Mutating an antibody Fv against a bacterial DUF3253 protein

The surface this Fv covered on its target, a bacterial DUF3253 domain-containing protein, ran from an arginine-rich helix near the N-terminus, across a loop and strand in mid-sequence, to a tail of proline and leucine. Read every binding effect here as a prediction from modeled structures, since neither was measured.

Target sequence: MKPSRRQIERTLLALAAERGSDKTFCPSEAARRLAPHAWRECMPQIRGAAIRLVAAGKLRCAQRGREVDPTDARGPLRFSIPLP

Starting Fv: VH: EVQLQESGPSLVKPSQTLSLTCSVTGDSVDMNILSWIRKFPGNKLEYMGYIDINGNTYYHPSLKSRISITRDTSKNQYYLQLNSVTTEDTATYYCASLLLYVWGAGTTVTVSS VL: DIVLTQSPATLSVTPGDSVSLSCRASQSISNRLHWYQQKSHESPRLLIKYASTLQSGIPSRFSGSGSGTDFTLSINSVETEDFGMYFCQQAKKLPLTFGGGTKLEIK

The predicted pose of the binder on its target:
């Protein structure tokens, strides 16, 4: 089962909106929604989509509470909606 | 690139409902947080409200009894309805994406008898 | 509501001057402050987001600083295309609010 790019992006944005701008989420949360039984296998696609959404200005990326460029960062990343 | 364009009447009579349409190209309305903002004579800007990714709305408290923001994903449009207008509602109305910081060109609406 | 007070209301300068525009919030908004430019007959254009982040495509002569309640937009060596209105906008609490604007005009 392979979710489409649009399904992945929609899920990331929906999760971001539900969480609100004062909270972050891990990309694995979106993966678990889309493919609960194979979410680890979807993680590269989910991370790629999240990075594209940051480049499009639709998400912010943070690491340890600090905004980062997700293409340059190492380790776990958190994402959020850029609006209150 | 994403583009937004307002359309609707330029003149509305007091007590009527102001109805505006925003047409969106280059992105989907349900992949954005979409707002209505107005600029009064004298350059004061007011966020009127928005509709989020999930279709939930927020309205400015001063407008909440009179305002409605809706969308139509099949037409890729979203809408403003402002009921019971007065001359104080005369303004330039903008649609805008709060995620992308992109604004439409604006449409001037005059409320006058 | 969070009130944003912009000063000065009007700033008259000669091209080549460097200027600073002030925005003060009625309560702390951390770094949740954006700066917009609006020229005559145009829609607003984002310059700076989150107090200091320059928007893509905006000339580097624009910069922003501040946190909490006091924020500054700086323009190093004003160019003729920079004349117009400048608004700050807070994104910390609903309702979202704008400052009253600063008009940058040619001396």
């Amino acid at each position: 089962m392979k979710p489409s790019r649009r399904q992945i992006e929609r899920t990331l944005l929906a999760l971001a909106a539900e969480r609100g701008s004062d909270k972050t989420f891990c990309p694995s949360e979106a993966a678990r929604r889309l493919a609960p039984h194979a979410w680890r296998e979807c993680m590269p696609q989910i991370r790629g989509a999240a990075i594209r959404l940051v480049a499009a200005g639709k998400l912010r990326c943070a690491q340890r509470g600090r905004e980062v460029d997700p293409t340059d960062a190492r380790g776990p990343l958190r994402f959020s909606i850029p609006l209150p | 690139e994403v583009q937004l364009q307002e359309s609707g009447p330029s003149l509305v009579k007091p007590s009527q409902t102001l109805s505006l349409t925003c047409s969106v190209t280059g992105d989907s309305v349900d992949m954005n947080i979409l707002s209505w903002i107005r600029k009064f004579p004298g350059n004061k800007l007011e966020y009127m409200g928005y509709i989020d990714i999930n279709g939930n709305t927020y309205y400015h408290p001063s407008l909440k009894s009179r305002i409605s923001i809706t969308r139509d994903t099949s037409k890729n449009q979203y809408y403003l309805q402002l009921n019971s207008v007065t001359t104080e509602d005369t303004a330039t109305y903008y649609c805008a994406s709060l995620l992308l910081y992109v604004w439409g060109a604006g449409t001037t609406v005059t409320v006058s008898s | 509501d969070i009130v944003l007070t912009q000063s000065p209301a009007t700033l008259s300068v000669t091209p080549g001057d460097s200027v600073s525009l002030s925005c003060r919030a009625s309560q702390s908004i951390s770094n949740r402050l954006h700066w917009y430019q609006q020229k005559s007959h145009e829609s607003p254009r984002l310059l700076i987001k989150y107090a200091s982040t320059l928007q893509s495509g905006i000339p580097s002569r624009f910069s922003g600083s501040g946190s909490g309640t006091d924020f500054t937009l700086s323009i190093n060596s004003v160019e003729t295309e920079d004349f117009g209105m400048y608004f700050c906008q807070q994104a910390k609490k609903l309702p979202l609010t704008f400052g009253g604007g600063t008009k940058l005009e040619i001396k």

Numbering is sequential along each chain. Binder residues carry VH or VL, and the rest belong to the target. Each design was made from and compared with the template, meaning the best design up to that point.

Design 1 put threonine in place of VL Leu96, which rested against Pro84. It would seem that this left predicted affinity lower. Threonine kept the contact and hydrogen-bonded to the Pro84 backbone, but that apparently did not repay the loss of nonpolar surface.

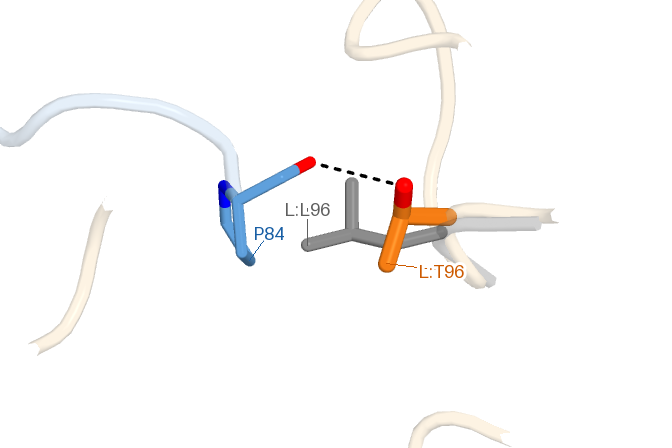
Threonine in place of VL Leu96 near Pro84, with the old side chain gray, the new one orange and the target blue. Here and below, any dashes link polar atoms that lie close in one sampled model; some don't hold up in repeat predictions, and the text doesn't count them.

Design 2 put asparagine in place of VH Leu98, valine in place of VL Ile29, aspartate in place of VL Asn31 and glutamine in place of VL Lys92. The leucine lay against Leu83, the lysine grazed Pro84, and the others had no stable contact. Predicted affinity afterward: improved. This became the template. The pose shifted, and VH Asn98 hydrogen-bonded to the Ala56 backbone while settling against Gly57 and Lys58. VL Asp31 formed a salt bridge with Arg60 and bonded to the Glu67 backbone. These polar pairings plausibly helped, though neither mutation was isolated.

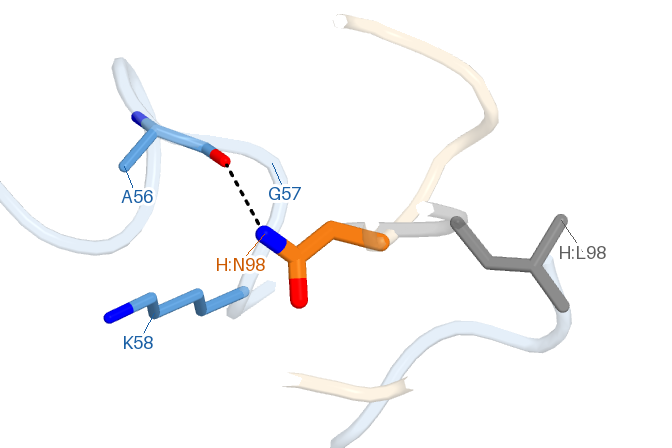
Asparagine in place of VH Leu98, with Ala56, Gly57 and Lys58.

Design 3 had aspartate in place of VH Ser28, which hydrogen-bonded to Arg6, arginine in place of VL Leu54, which lacked a steady partner, and leucine in place of VL Ala91, which touched Leu83. The modeled Fv gripped the target better and became the template. VH Asp28 formed a salt bridge with Arg6, VH Leu99 gained contact with Leu83, and VL Arg32 bonded to the Pro82 backbone. VL Leu91 only brushed the tail and VL Arg54 stayed unengaged, so charge pairing or a better-seated tail may have been responsible.

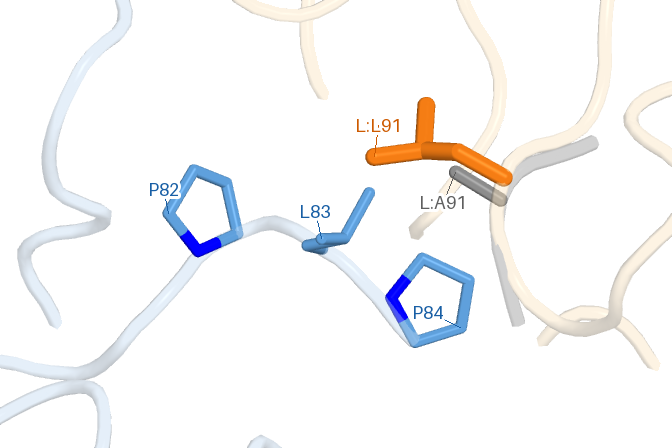
Leucine in place of VL Ala91, with Pro82, Leu83 and Pro84.

Design 4 put threonine in place of VH Tyr101, glutamine in place of VL Arg32 and phenylalanine in place of VL Leu91. The tyrosine covered Ala56 and Gly57, the arginine held the Pro82 backbone, and the leucine brushed the tail. Predicted recognition was poorer. Phenylalanine reached Leu83, but threonine only skimmed Ala56 and Gly57, and glutamine merely grazed Arg60. Losing the broad tyrosine ring and the backbone bond probably outweighed the gains.

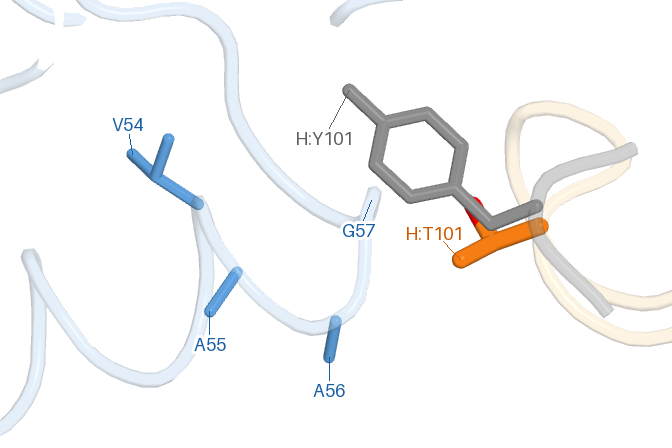
Threonine in place of VH Tyr101, with Val54 through Gly57.

Design 5 had glutamate in place of VH Tyr101, leucine in place of VL Arg32 and asparagine in place of VL Tyr50. The first two met Ala56, Gly57 and Pro82 as before, while VL Tyr50 lay across Arg60 and Glu67. Binding probably deteriorated sharply, going by the model. All three replacements made only glancing contact, and VL Asp31 lost Arg60 and Glu67. The old side chains may have supported neighboring bonds as well as their own.

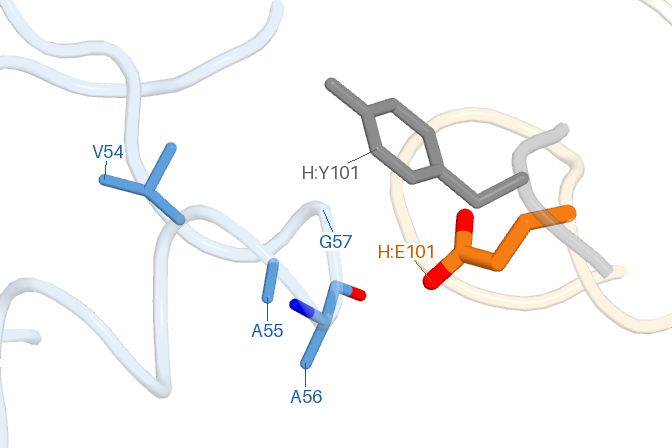
Glutamate in place of VH Tyr101, with Val54 through Gly57.

Design 6 put tryptophan in place of VH Leu99, which sat on Pro82 and Leu83, proline in place of VL Arg32, bonded to Pro82, and leucine in place of VL Lys49, which grazed Val54. Basically, this pushed predicted binding far downward. Tryptophan kept the same partners, while neither VL replacement engaged the target. Proline cannot donate arginine's hydrogen bond and may have distorted the loop.

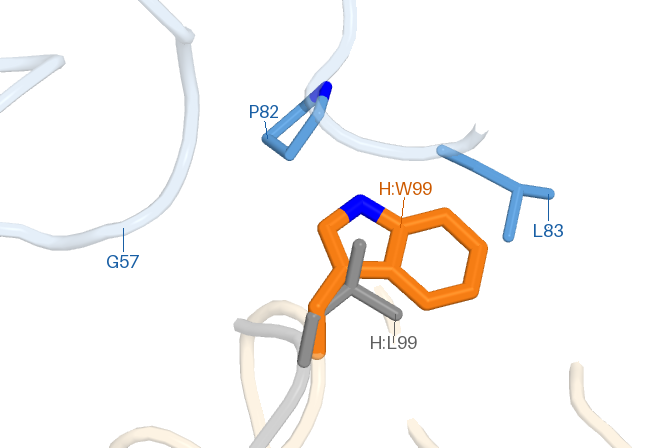
Tryptophan in place of VH Leu99, with Gly57, Pro82 and Leu83.

Design 7 had glutamine in place of VH Asp30, the salt-bridge partner of Arg10, and tryptophan in place of both VH Ile53, which touched Leu13, and VL Arg32, which held Pro82. This seemed to leave computed affinity much lower. In a shifted pose, VH Trp53 spread over Leu13, Ala17, Ile81 and Pro82, and VL Trp32 met Arg60 and Glu67. The salt bridges to Arg10 and Arg60 disappeared, suggesting that extra packing could not replace paired charges.

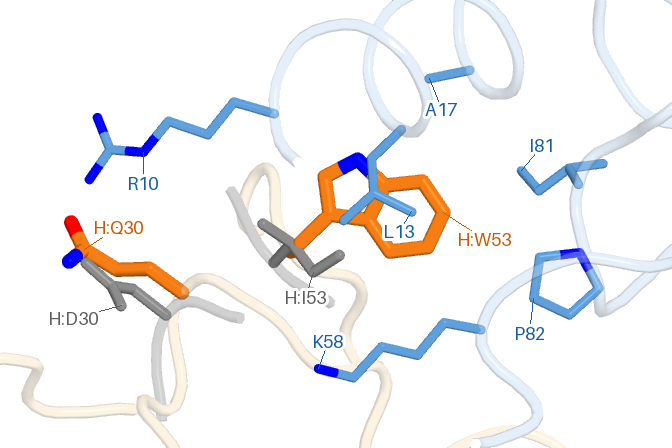
Tryptophan in place of VH Ile53 and glutamine in place of VH Asp30, with Arg10, Leu13, Ala17, Ile81 and Pro82.

Design 8 put serine in place of both VH Asp30 and VH Asn32, glutamine in place of VL Asp31 and tyrosine in place of VL Leu91. The aspartates paired with Arg10 and Arg60, the asparagine grazed Lys58, and the leucine brushed the tail. Expected affinity after these mutations: reduced. Tyrosine leaned on Arg60 and hydrogen-bonded to Glu67, but the other replacements hardly reached the target. Removing the acids was the likely cost.

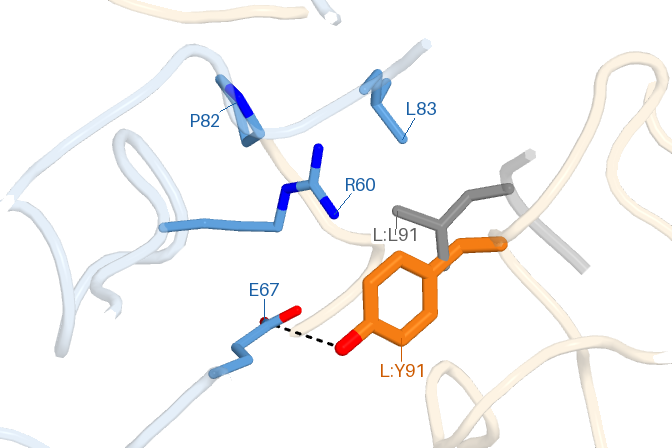
Tyrosine in place of VL Leu91, with Arg60, Glu67, Pro82 and Leu83.

Design 9 had serine in place of VH Asp27, which paired with Lys58, leucine in place of VH Tyr101, over Ala56 and Gly57, and phenylalanine in place of both VH Leu99 and VL Leu91, at the tail. The modeled grip was far worse. Both rings found the tail, but serine gave up the salt bridge, leucine covered only Ala56, and VH Asp30 lost Arg10. Again, nonpolar contact apparently failed to offset lost ionic pairs.

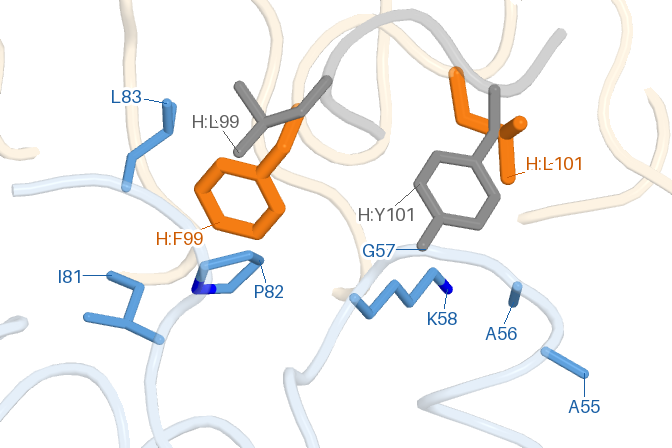
Phenylalanine in place of VH Leu99 and leucine in place of VH Tyr101, with Ala55 through Lys58 and Ile81 through Leu83.

Design 10 put glutamate in place of VH Tyr50, which touched Leu83, leucine in place of VL Tyr50, which spanned Arg60 and Glu67, and phenylalanine in place of VL Leu91, beside the tail. Recognition was predicted to be poorer. Phenylalanine met Leu83, but glutamate scarcely did, leucine kept only Glu67, and the Arg60 salt bridge broke. An acid probably suited the greasy tail poorly, though its share of the loss was unclear.

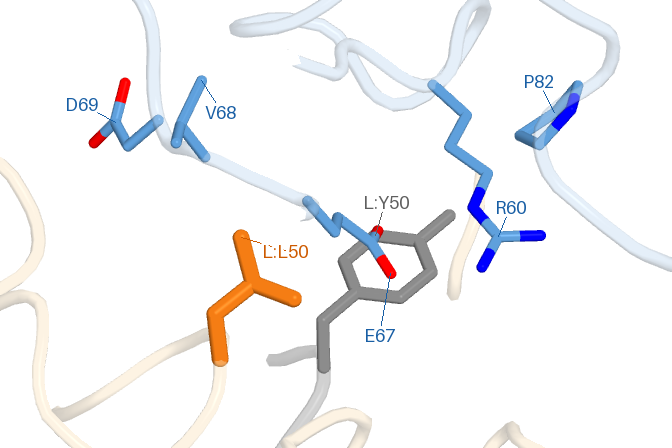
Leucine in place of VL Tyr50, with Arg60, Glu67, Val68, Asp69 and Pro82.

Design 11 had phenylalanine in place of VH Asp27, paired with Lys58, tryptophan in place of VH Tyr101, over Ala56 and Gly57, and threonine in place of VL Ser52, which had no lasting contact. Binding was predicted to deteriorate severely. The Fv could not be placed reliably on the target, so contacts offered no explanation.

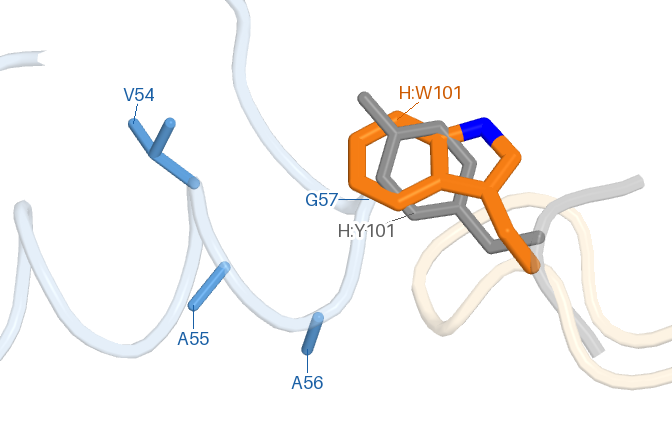
Tryptophan in place of VH Tyr101, laid onto the template's pose beside Val54 through Gly57.

Design 12 put arginine in place of VH Asn32, asparagine in place of VL Asp31, tyrosine in place of VL Gln92 and valine in place of VL Leu96. In that order, the old residues grazed Lys58, held Arg60 and Glu67, brushed Pro84 and rested on Pro84. This drove computed binding steeply downward. Tyrosine stayed marginal, valine fell short of Pro84, and asparagine lost the salt bridge. Arginine pressed against Lys58, probably adding charge repulsion.

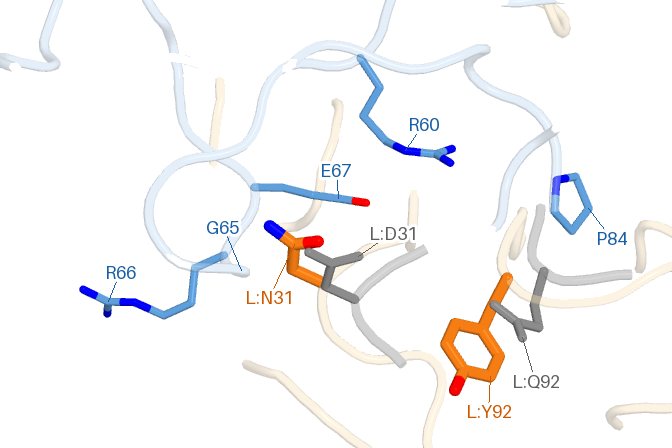
Asparagine in place of VL Asp31 and tyrosine in place of VL Gln92, with Arg60, Glu67 and Pro84.

Design 13 had glycine in place of VH Leu100, which made no consistent contact in the template. It would seem that this left predicted affinity higher, and it became the template. Glycine had no steady partner either, but VH Met31 gained contact with Leu13. Less bulk or more backbone freedom may have helped the loops settle, though the contacts alone did not establish why.

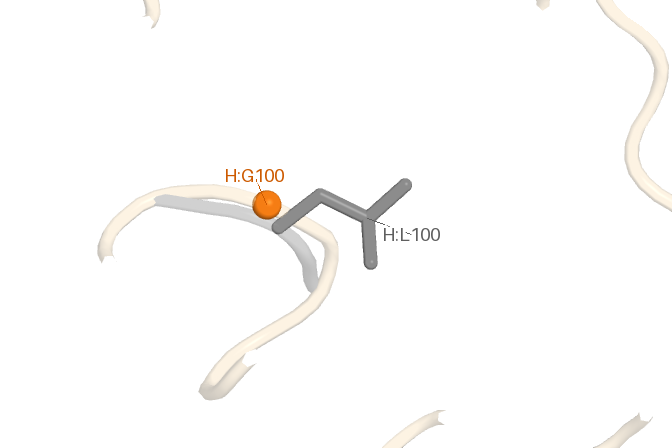
Glycine in place of VH Leu100, with no target residue near enough to draw.

Design 14 put leucine in place of both VH Met31 and VH Asn98, and tyrosine in place of VL Arg32. The methionine lay against Arg6, Glu9, Arg10 and Leu13, while the others bonded to the Ala56 and Pro82 backbones. Modeled affinity afterward: greatly reduced. Tyrosine hydrogen-bonded to Arg60 and touched the tail, but VH Leu31 disengaged and VH Leu98 moved to Leu83. Branched leucine perhaps could not follow flexible methionine in among the helix side chains.

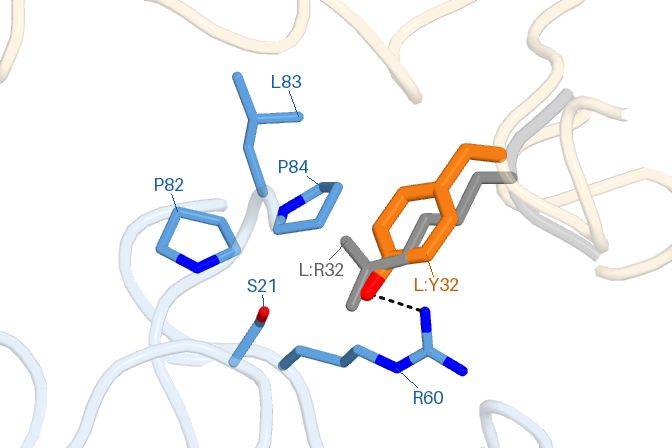
Tyrosine in place of VL Arg32, with Ser21, Arg60 and Pro82 through Pro84.

Design 15 had isoleucine in place of VL Thr53, which hydrogen-bonded to Glu67. The Fv was predicted to grip about the same, and the template stayed. Isoleucine nestled against Glu67 and Val68, which may have balanced the loss of that hydrogen bond, the Arg60 salt bridge and the Pro82 backbone bond.

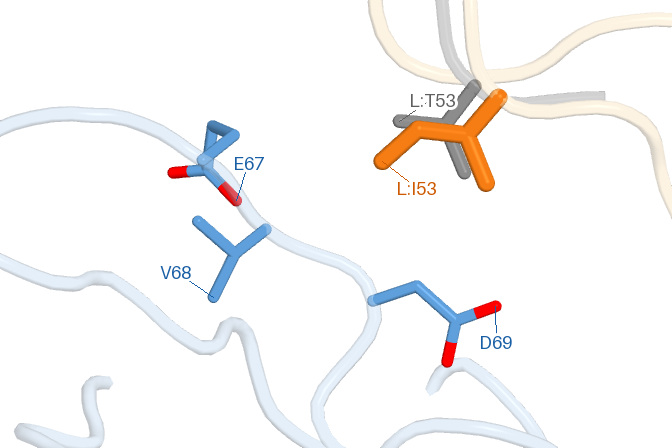
Isoleucine in place of VL Thr53, with Glu67, Val68 and Asp69.

Design 16 put threonine in place of VH Leu99, which sat on Pro82 and Leu83. Computed recognition was far poorer. Threonine touched Lys58 instead, and VL Arg32 switched from the Pro82 backbone to that of Ser21. As a lone mutation, this gave good reason to think that the leucine anchored the tail.

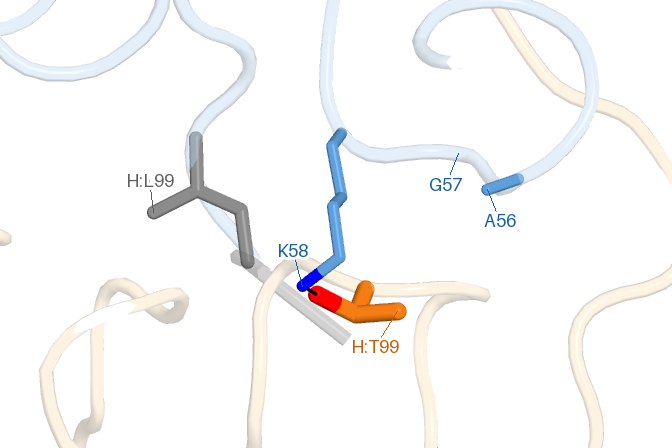
Threonine in place of VH Leu99, with Ala56, Gly57 and Lys58.

Design 17 had leucine in place of VH Asn98, bonded to Ala56, asparagine in place of VL Asp31, which held Arg60 and Glu67, and tyrosine in place of VL Gln92, which brushed Pro84. Binding probably deteriorated a great deal, according to the model. Leucine turned to Pro82 and Leu83, displacing nothing useful from the outside but leaving Ala56 without its bond, and the other replacements made only faint contact. Reverting VH Asn98 and VL Asp31 together supported their suspected value without separating them.

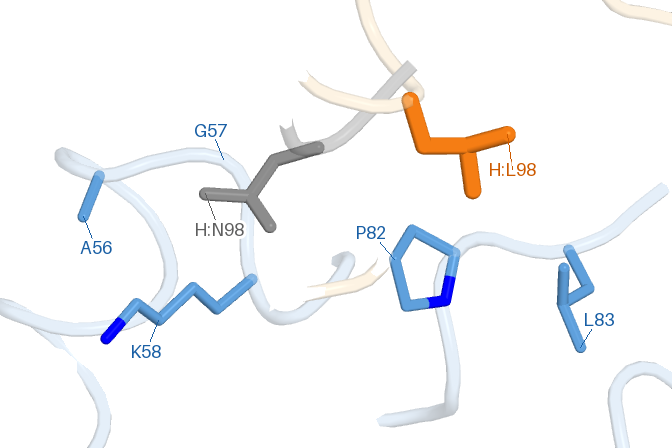
Leucine in place of VH Asn98, with Ala56 through Lys58, Pro82 and Leu83.

Design 18 put alanine in place of VH Asp30, serine in place of VL Arg32 and aspartate in place of VL Thr53, the respective partners of Arg10, Pro82 and Glu67. Basically, this pushed expected binding downward. Alanine and serine lost touch with the target, and the new acid sat near Glu67 and Asp69, where it was probably repelled.

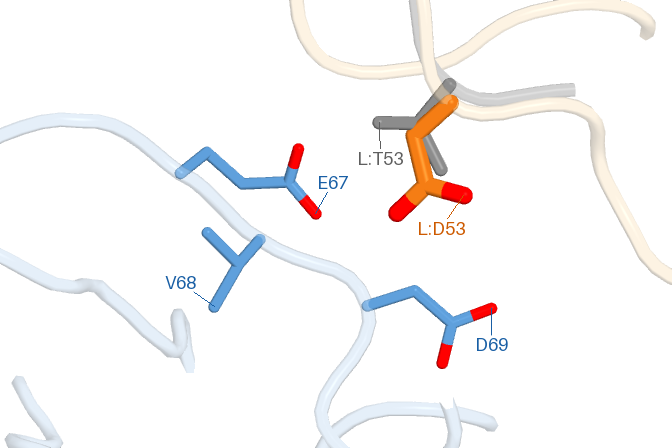
Aspartate in place of VL Thr53, with Glu67, Val68 and Asp69.

The best overall was design 13, predicted to bind far better than the start. It carried VH Asp28, VH Asn98, VH Gly100, VL Val29, VL Asp31, VL Arg54, VL Leu91 and VL Gln92.

Final Fv: VH: EVQLQESGPSLVKPSQTLSLTCSVTGDDVDMNILSWIRKFPGNKLEYMGYIDINGNTYYHPSLKSRISITRDTSKNQYYLQLNSVTTEDTATYYCASNLGYVWGAGTTVTVSS VL: DIVLTQSPATLSVTPGDSVSLSCRASQSVSDRLHWYQQKSHESPRLLIKYASTRQSGIPSRFSGSGSGTDFTLSINSVETEDFGMYFCQQLQKLPLTFGGGTKLEIK

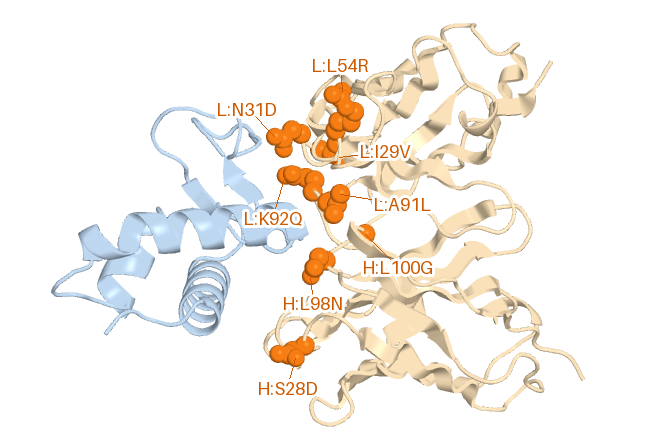
The whole final complex, target pale blue and binder pale orange, with side chains that differ from the start as orange spheres.

The predictions favored acids facing the target's basic residues: VH Asp27 at Arg6 and Lys58, VH Asp30 at Arg10, and VL Asp31 at Arg60. They favored flexible VH Met31 on the helix and aliphatic VH Leu99 and VL Leu96 on the tail, those leucines being backed by single mutations. Hydrogen-bond donors suited the exposed backbone, with VH Asn98 at Ala56 and VL Arg32 at Pro82, despite nearby Arg60. Broad rings suited VH Tyr101 over Ala55 through Gly57 and VL Tyr50 across Arg60 and Glu67. Glycine was preferred to leucine at VH position 100, while VL position 53 accepted threonine or isoleucine.

Mostly on the evidence of combined mutations, the predictions argued against a positive charge beside Lys58, an acid beside Glu67 and Asp69, and aromatic bulk added at the expense of salt bridges or backbone hydrogen bonds.